# Editing a minibinder against an archaeal UspA domain

The surface this binder covers, on a UspA domain-containing protein from Archaea, has two adjoining parts. One is a strand near the target's C-terminus, with the loops at either end. The other is a helix face, together with the nearby N-terminal segment.

Target sequence: MEYRKILVPVDGSQLSDLAFEQALYLSRMNKAKVTVVHVASRITVPYADILGDDLISSISSLNGGVENMGKDILERYRERGKRAGVDIDTRLLVGDVPTEIVRASEDFDLVVMGIHGKEPLSSLFLGNTAKKVTDHCRTHILLVRERTRKTG

Starting binder, 69 residues: DDDDDDDYLEIILIAPESGRTATFTSYRDGRYRFRSRDGDESSEIELEPRDEYEEFRPEQIAEMARLLQ

Predicted starting complex, target first:
């Protein structure tokens, strides 16, 4: 099987960096298209429309800030792709993080994600997002992890 | 054999529909380890270390994908 359309969910962490570097490598060698996505979690408050305009404005401002942060994250990855000679497609999604990743994955043939380095696969501890994506995604998933002994 | 303390970079390819996985582990000392799992069956191969500096190679992911077919 050849992977031609690769989805890389990112949050700006070192785990996202590991996933992104692996995807770049695949892109260069397999001529695969890389799409980097960030999911901006939407802040919602029940009954906000009843509680008043000040609360509605505050929620809107917070959501705008979260979206702007996501755009900044995506721009940093686009610049890294450009430096590596790869034109990265970027996409800002808004919603529940694992839900939006699973939904987006339907258009791709590989999802690349970073995970924490721990024990062998049988005792793998996945973060909440990676676990939910792995449980619900039909697309092949490449998990990337690094284990570094702490030396103090 | 005692690799709990070793530094490594590891990739794990999951085919969710079949539940199959393939794992490739690249250790800092040059060792490679390949594992595959198909339900209750699993296998593991430790590959010979290379003389040269080791990088993650795209052929390894392509080979993992073939094993998950």
């Amino acid at each position: 099987m050849e992977y031609r359309k690769i989805l890389v969910p990112v949050d700006g962490s070192q785990l996202s960096d590991l996933a992104f570097e692996q995807a770049l490598y695949l892109s260069r060698m397999n001529k695969a298209k890389v799409t980097v996505v960030h999911v901006a979690s939407r802040i919602t408050v029940p009954y906000a429309d009843i509680l008043g305009d000040d609360l509605i404005s505050s929620i809107s401002s917070l959501n705008g800030g979260v979206e702007n942060m996501g755009k900044d994250i995506l721009e940093r990855y686009r610049e890294r792709g450009k430096r590596a000679g790869v034109d990265i497609d970027t996409r800002l999604l808004v919603g529940d993080v694992p839900t939006e990743i699973v939904r987006a994955s339907e258009d791709f043939d590989l999802v690349v994600m970073g995970i924490h380095g721990k024990e062998p696969l049988s005792s793998l501890f996945l973060g909440n997002t990676a676990k939910k994506v792995t449980d619900h995604c039909r697309t092949h998933i490449l998990l990337v992890r690094e284990r570094t002994r702490k030396t103090g | 054999d005692d690799d709990d303390d070793d530094d490594y970079l590891e990739i794990i390819l999951i085919a969710p529909e079949s539940g199959r996985t393939a794992t490739f582990t690249s250790y800092r000392d040059g060792r490679y380890r390949f594992r595959s799992r198909d339900g209750d069956e699993s296998s593991e191969i430790e590959l010979e270390p290379r003389d040269e500096y080791e990088e993650f190679r795209p052929e390894q992911i392509a080979e993992m994908a073939r094993l998950l077919q």

The binder's first strand pairs with target I141 to R147 through backbone hydrogen bonds, and binder P16 sits against the target's C137 to H140 loop. The binder's helix rests on target Y3, Y25, L26 and M29. Every structure and outcome here is computed, and none is measured.

## A15N/L68I

Predicted binding strength for the A15N/L68I variant seems higher than for the starting design. Binder N15 keeps alanine's contact with target H140, and I68, on the binder's helix, reaches that histidine where leucine had no steady contact. Binder P16 loses H140, while F56 gains target Q22. Enclosing the histidine between strand and helix may help, though neither edit is tested alone. Both carry forward.

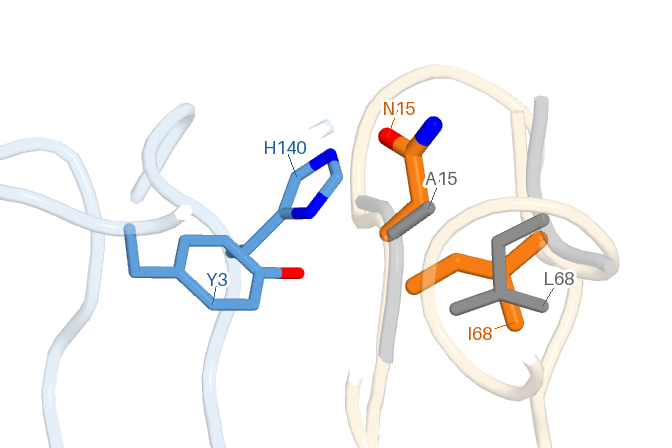
A15N/L68I near target Y3 and H140, with old side chains gray, new ones orange and target residues blue. The close-ups each come from a single predicted structure, whose polar contacts are dashed; a bond that most other predictions lack is treated as absent in the text.

## D7V/L13G

D7V/L13G makes predicted binding weaker than for the best design so far. Binder L13 lies against target Y3 and L142, whereas glycine only grazes I141 and L142. V7 trades aspartate's contacts with target T148 and R149 for R147. The pose shifts, and binder Y8 loses its backbone pairing with target R147. Glycine removes a hydrophobic side chain and favors strands poorly, making it a plausible cause. Both edits are dropped.

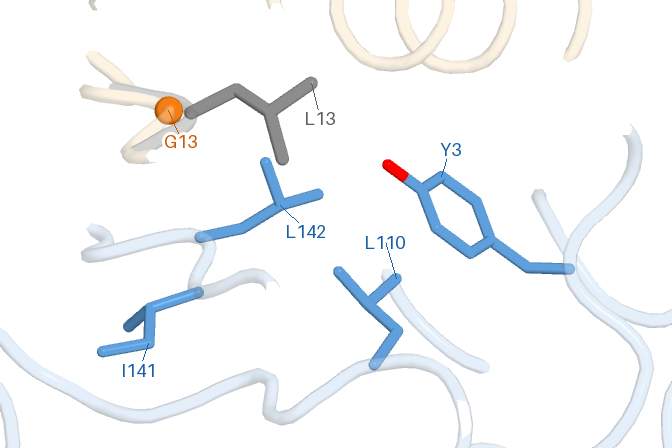
L13G beside target Y3, L110, I141 and L142.

## F56H

For F56H, the computed call is no real difference. In a binder loop, phenylalanine contacts target Q22 and makes a backbone hydrogen bond to Y25, while histidine only brushes Y25. Binder E54 and R57 pick up contacts with those target residues, perhaps compensating. F56 stays.

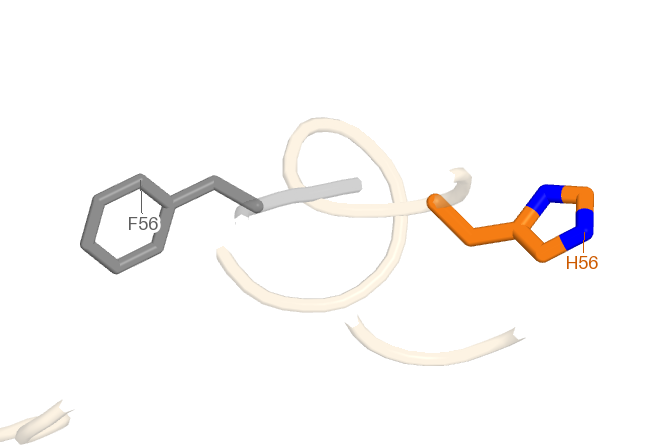
F56H with the old binder laid onto the new pose and no target residue close enough to draw.

## E10A/E17R/R57K/I68K

As a variant of the best design so far, E10A/E17R/R57K/I68K is predicted to be a far weaker binder. It has no reliable placement, so only the old contacts offer clues. Binder E10 and E17 form salt bridges with target R145 and R138, I68 contacts H140, and R57 skims Y25. Removing acids and adding positive charge near target arginines could be costly, but the cause is unresolved. None is kept.

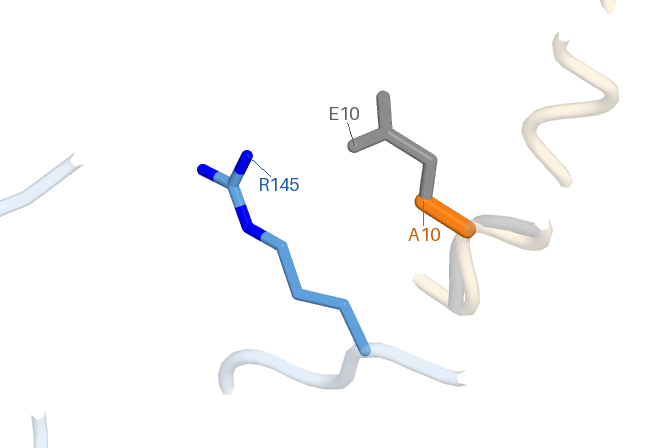
E10A beside target R145.

## D2L

With D2L, modelled binding holds about steady. Aspartate in the binder's acidic tail forms a salt bridge with target R149, and leucine finds no lasting partner. An ion pair between chain ends is probably exposed and worth little. The edit is not kept.

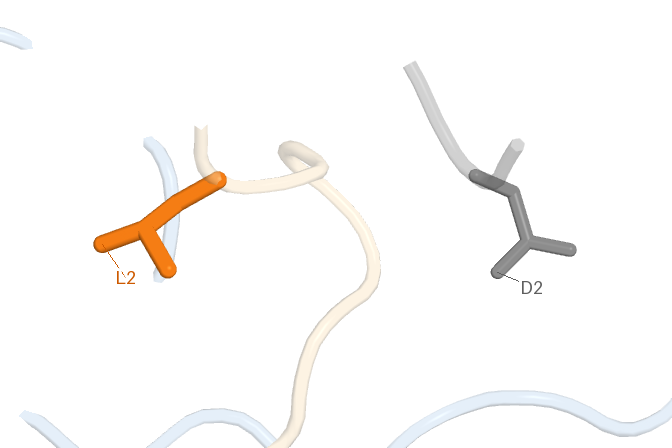
D2L with the old binder laid onto the new pose and no target residue within drawing range.

## E17K

On this prediction, E17K would leave binding much the same. The binder's loop loses its salt bridge to target R138, which lysine hardly reaches. Since even a charge reversal is tolerated, the bridge seems dispensable, and positive charge here is unlikely by itself to explain the result for E10A/E17R/R57K/I68K. E17 stays.

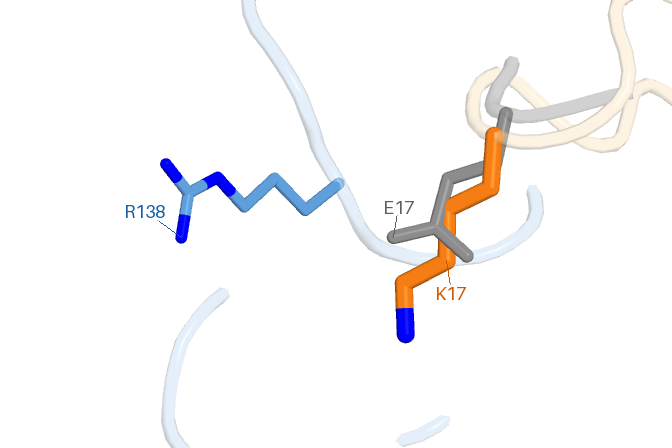
E17K beside target R138.

## D7W/E10D/E17I/R28K

Expected binding strength for D7W/E10D/E17I/R28K seems level with the best design so far. Binder W7 lies along target R145 to R147 instead of T148 and R149. D10 preserves glutamate's backbone pairing and salt bridge with target R145. I17 replaces the bridge to target R138 with nonpolar contact, and K28 newly reaches target R149. These exchanges bring no net gain, and none carries forward.

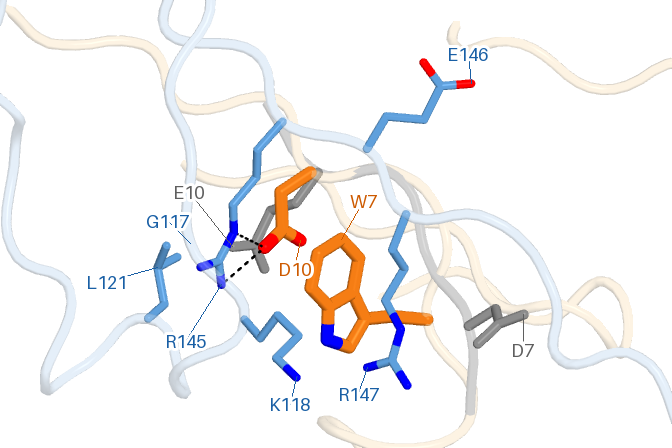
D7W/E10D near target R145, E146 and R147, with the old binder laid onto the new pose.

## I11V

I11V makes little difference to computed binding. Both side chains are beta-branched, which suits the binder's strand, and both contact target L142 and V144. The extra carbon appears unnecessary, but with nothing gained, I11 remains.

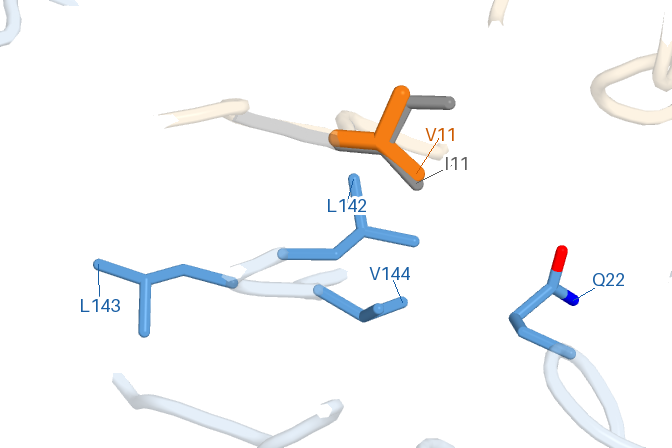
I11V near target Q22, L142, L143 and V144.

## E55L

For E55L, the predicted call is better. Glutamate in this binder loop has no steady contact, whereas leucine settles against E21 and Q22 on the target's helix. Leucine can cover the nonpolar stems of those side chains, and it removes a negative charge near target E21. Nearby, binder P58 gains target L26, I61 gains Q22, and F56 now meets Q22 through a backbone hydrogen bond, suggesting a snugger fit along the helix. E55L carries forward.

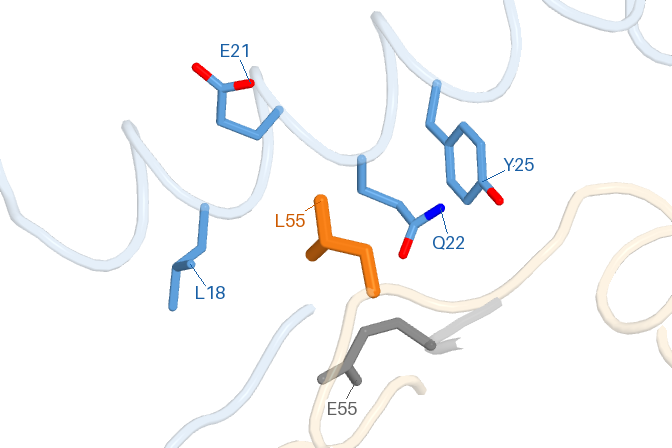
E55L beside target L18, E21, Q22 and Y25.

## E10Q/S42E/R57P/A62R

Compared with the best design so far, E10Q/S42E/R57P/A62R is predicted to be a stronger binder. Binder Q10 keeps the backbone pairing with target R145 and replaces the salt bridge with a hydrogen bond, so a charge is apparently not required there. On the binder's helix, R62 hydrogen-bonds to target N30, where alanine only grazed M1. P57 has less contact with target Y25 than arginine did, but may stiffen the loop. Binder position 42 makes no steady contact before or after. The credit cannot be divided, and all four carry forward.

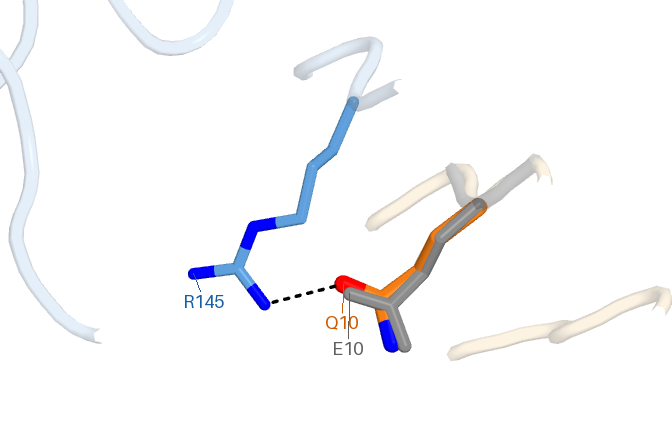
E10Q beside target R145.

## Y8F/L9F/I11W/I61P

With Y8F/L9F/I11W/I61P, predicted binding weakens sharply. Binder F8 loses tyrosine's hydrogen bond to target R145, while F9 still contacts E146. The bulky W11 leaves target L142 for Q22. P61 keeps target L26 and gains M29 but loses Y3 and Q22, and proline may also distort the binder's helix. With both strand and helix disturbed, no single cause stands out. The set is dropped.

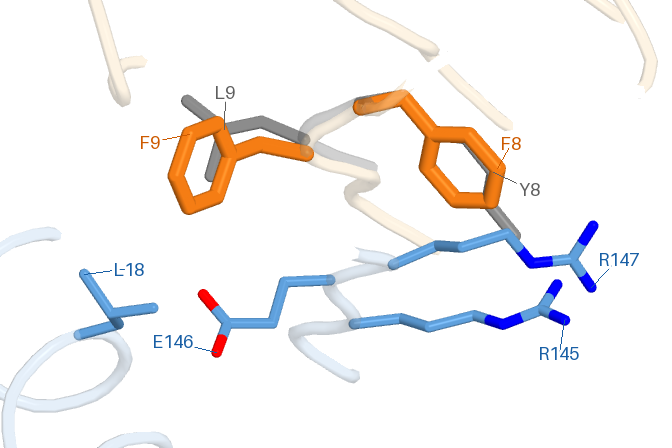
Y8F/L9F near target L18, R145, E146 and R147.

## E17Q/I61Q

On this prediction, E17Q/I61Q would make binding much weaker. Binder Q17 hydrogen-bonds to target R138, which glutamate hardly touches in the best design so far. Q61 retains only L26 of isoleucine's target partners Y3, Q22 and L26, and binder L55, F56 and P58 also lose contacts. Position 17 tolerates other changes, so the likelier cause is a polar amide at position 61, in a largely hydrophobic site. Neither is kept.

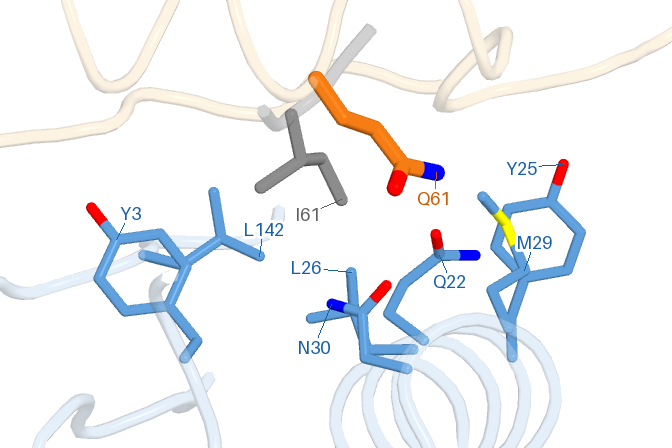
I61Q among target Y3, Q22, Y25, L26, M29, N30 and L142.

## I14L/N15D/P16L/P58A

Computed binding strength for I14L/N15D/P16L/P58A seems far lower than for the best design so far. Binder L14 keeps isoleucine's contacts, and D15 still meets target H140. L16 gives up target R138 and T139 for T134 and I141, while A58 loses Y25 and L26 and retains only M29. The two prolines may supply both close fit and rigidity, though neither is changed alone. All four edits are dropped.

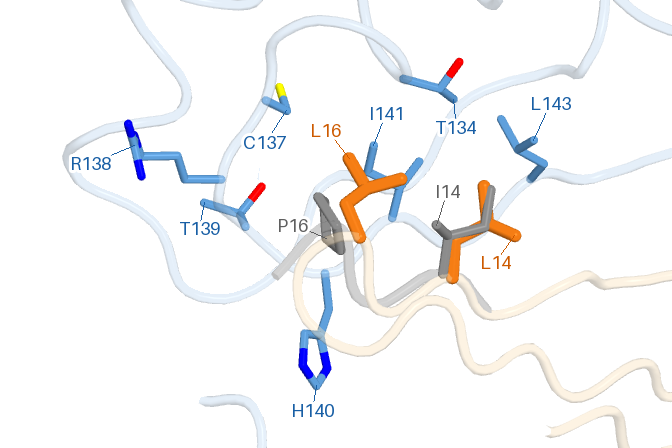
I14L/P16L near target T134, the C137 to H140 loop, I141 and L143.

## P16Y/P58I/I61V/A65V

P16Y/P58I/I61V/A65V makes modelled binding much weaker. Binder Y16 loses target C137, I58 loses L26, and V61 moves from Y3, Q22 and L26 to M29. V65 still touches target Y3, but binder L55 comes away from E21 and Q22. The new beta-branched residues may seat the binder's helix differently, adding to any cost at position 16. None carries forward.

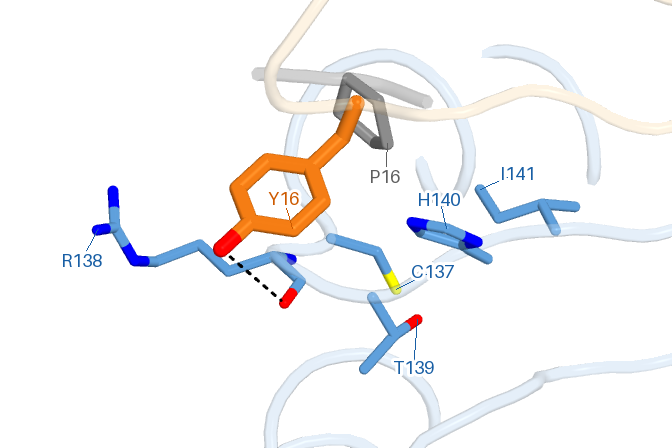
P16Y beside target C137, R138, T139, H140 and I141.

## L13M/P16I/L55F/F56M

For L13M/P16I/L55F/F56M, the computed call is far worse. Binder M13 preserves leucine's contacts with target Y3 and L142, but I16 leaves the C137 to T139 stretch for T134. F55 keeps target E21 and loses Q22, and M56 lacks the backbone hydrogen bond to Q22. Hydrophobicity alone seems insufficient when the shapes change. The edits are not kept.

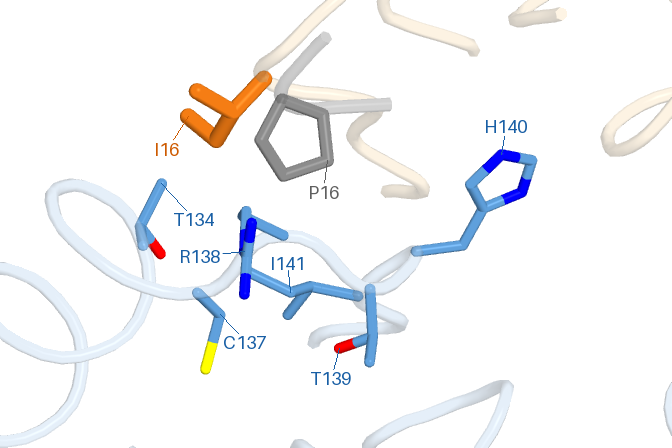
P16I near target T134 and C137 to I141.

## I14F/N15T

As a variant of the best design so far, I14F/N15T is expected to bind far more weakly. The edited residues' contacts do not explain this: binder F14 keeps target T134, L143 and the pairing with I141, and T15 keeps H140. However, binder P16 loses target C137 and I68 loses H140, so the larger ring or the new branch may displace its neighbors. Both are dropped.

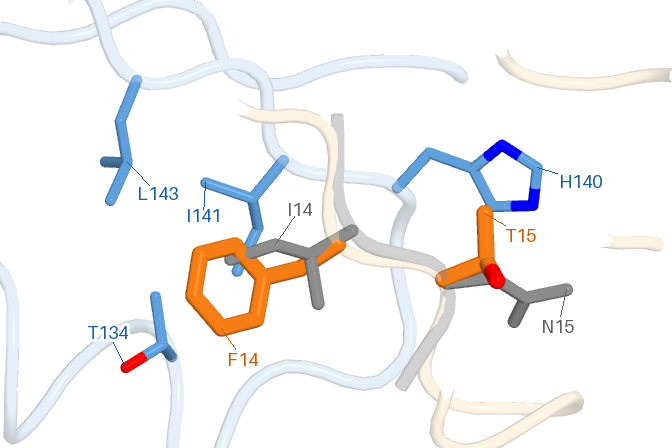
I14F/N15T near target T134, H140, I141 and L143.

## The resulting design

The overall best carries E10Q/A15N/S42E/E55L/R57P/A62R/L68I. It is predicted to bind far more strongly than the starting design, with a confidently modelled interface.

Final sequence: DDDDDDDYLQIILINPESGRTATFTSYRDGRYRFRSRDGDEESEIELEPRDEYELFPPEQIREMARLIQ

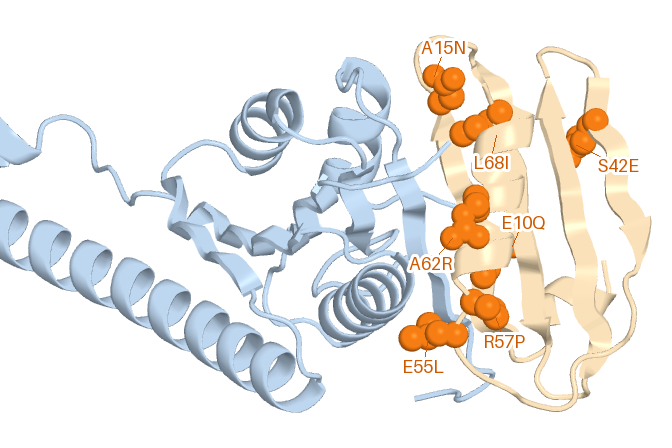
The final complex, with the target pale blue, the binder pale orange and side chains that differ from the start as orange spheres.

## What this target wants

The predictions favor a binder strand paired with target I141 to R147. Along it, they favor isoleucine or valine at binder position 11, leucine at 13, isoleucine at 14, and a polar or acidic side chain at 10 facing target R145. Binder N15 and I68 flank target H140, and P16 fits the adjoining loop.

Against the target's helix and Y3, they favor compact nonpolar residues at binder L55, P58, I61 and A65, with R62 reaching target N30. L55 is the only gain isolated by a single edit. The salt bridges from binder positions 2 and 17 appear optional.

The changes to avoid are glycine at binder position 13, large aromatics at 11 or 14, and replacement of P16, P58 or I61. Each appears only alongside other edits, so the individual blame is inferred, but every design containing one has weaker predicted binding.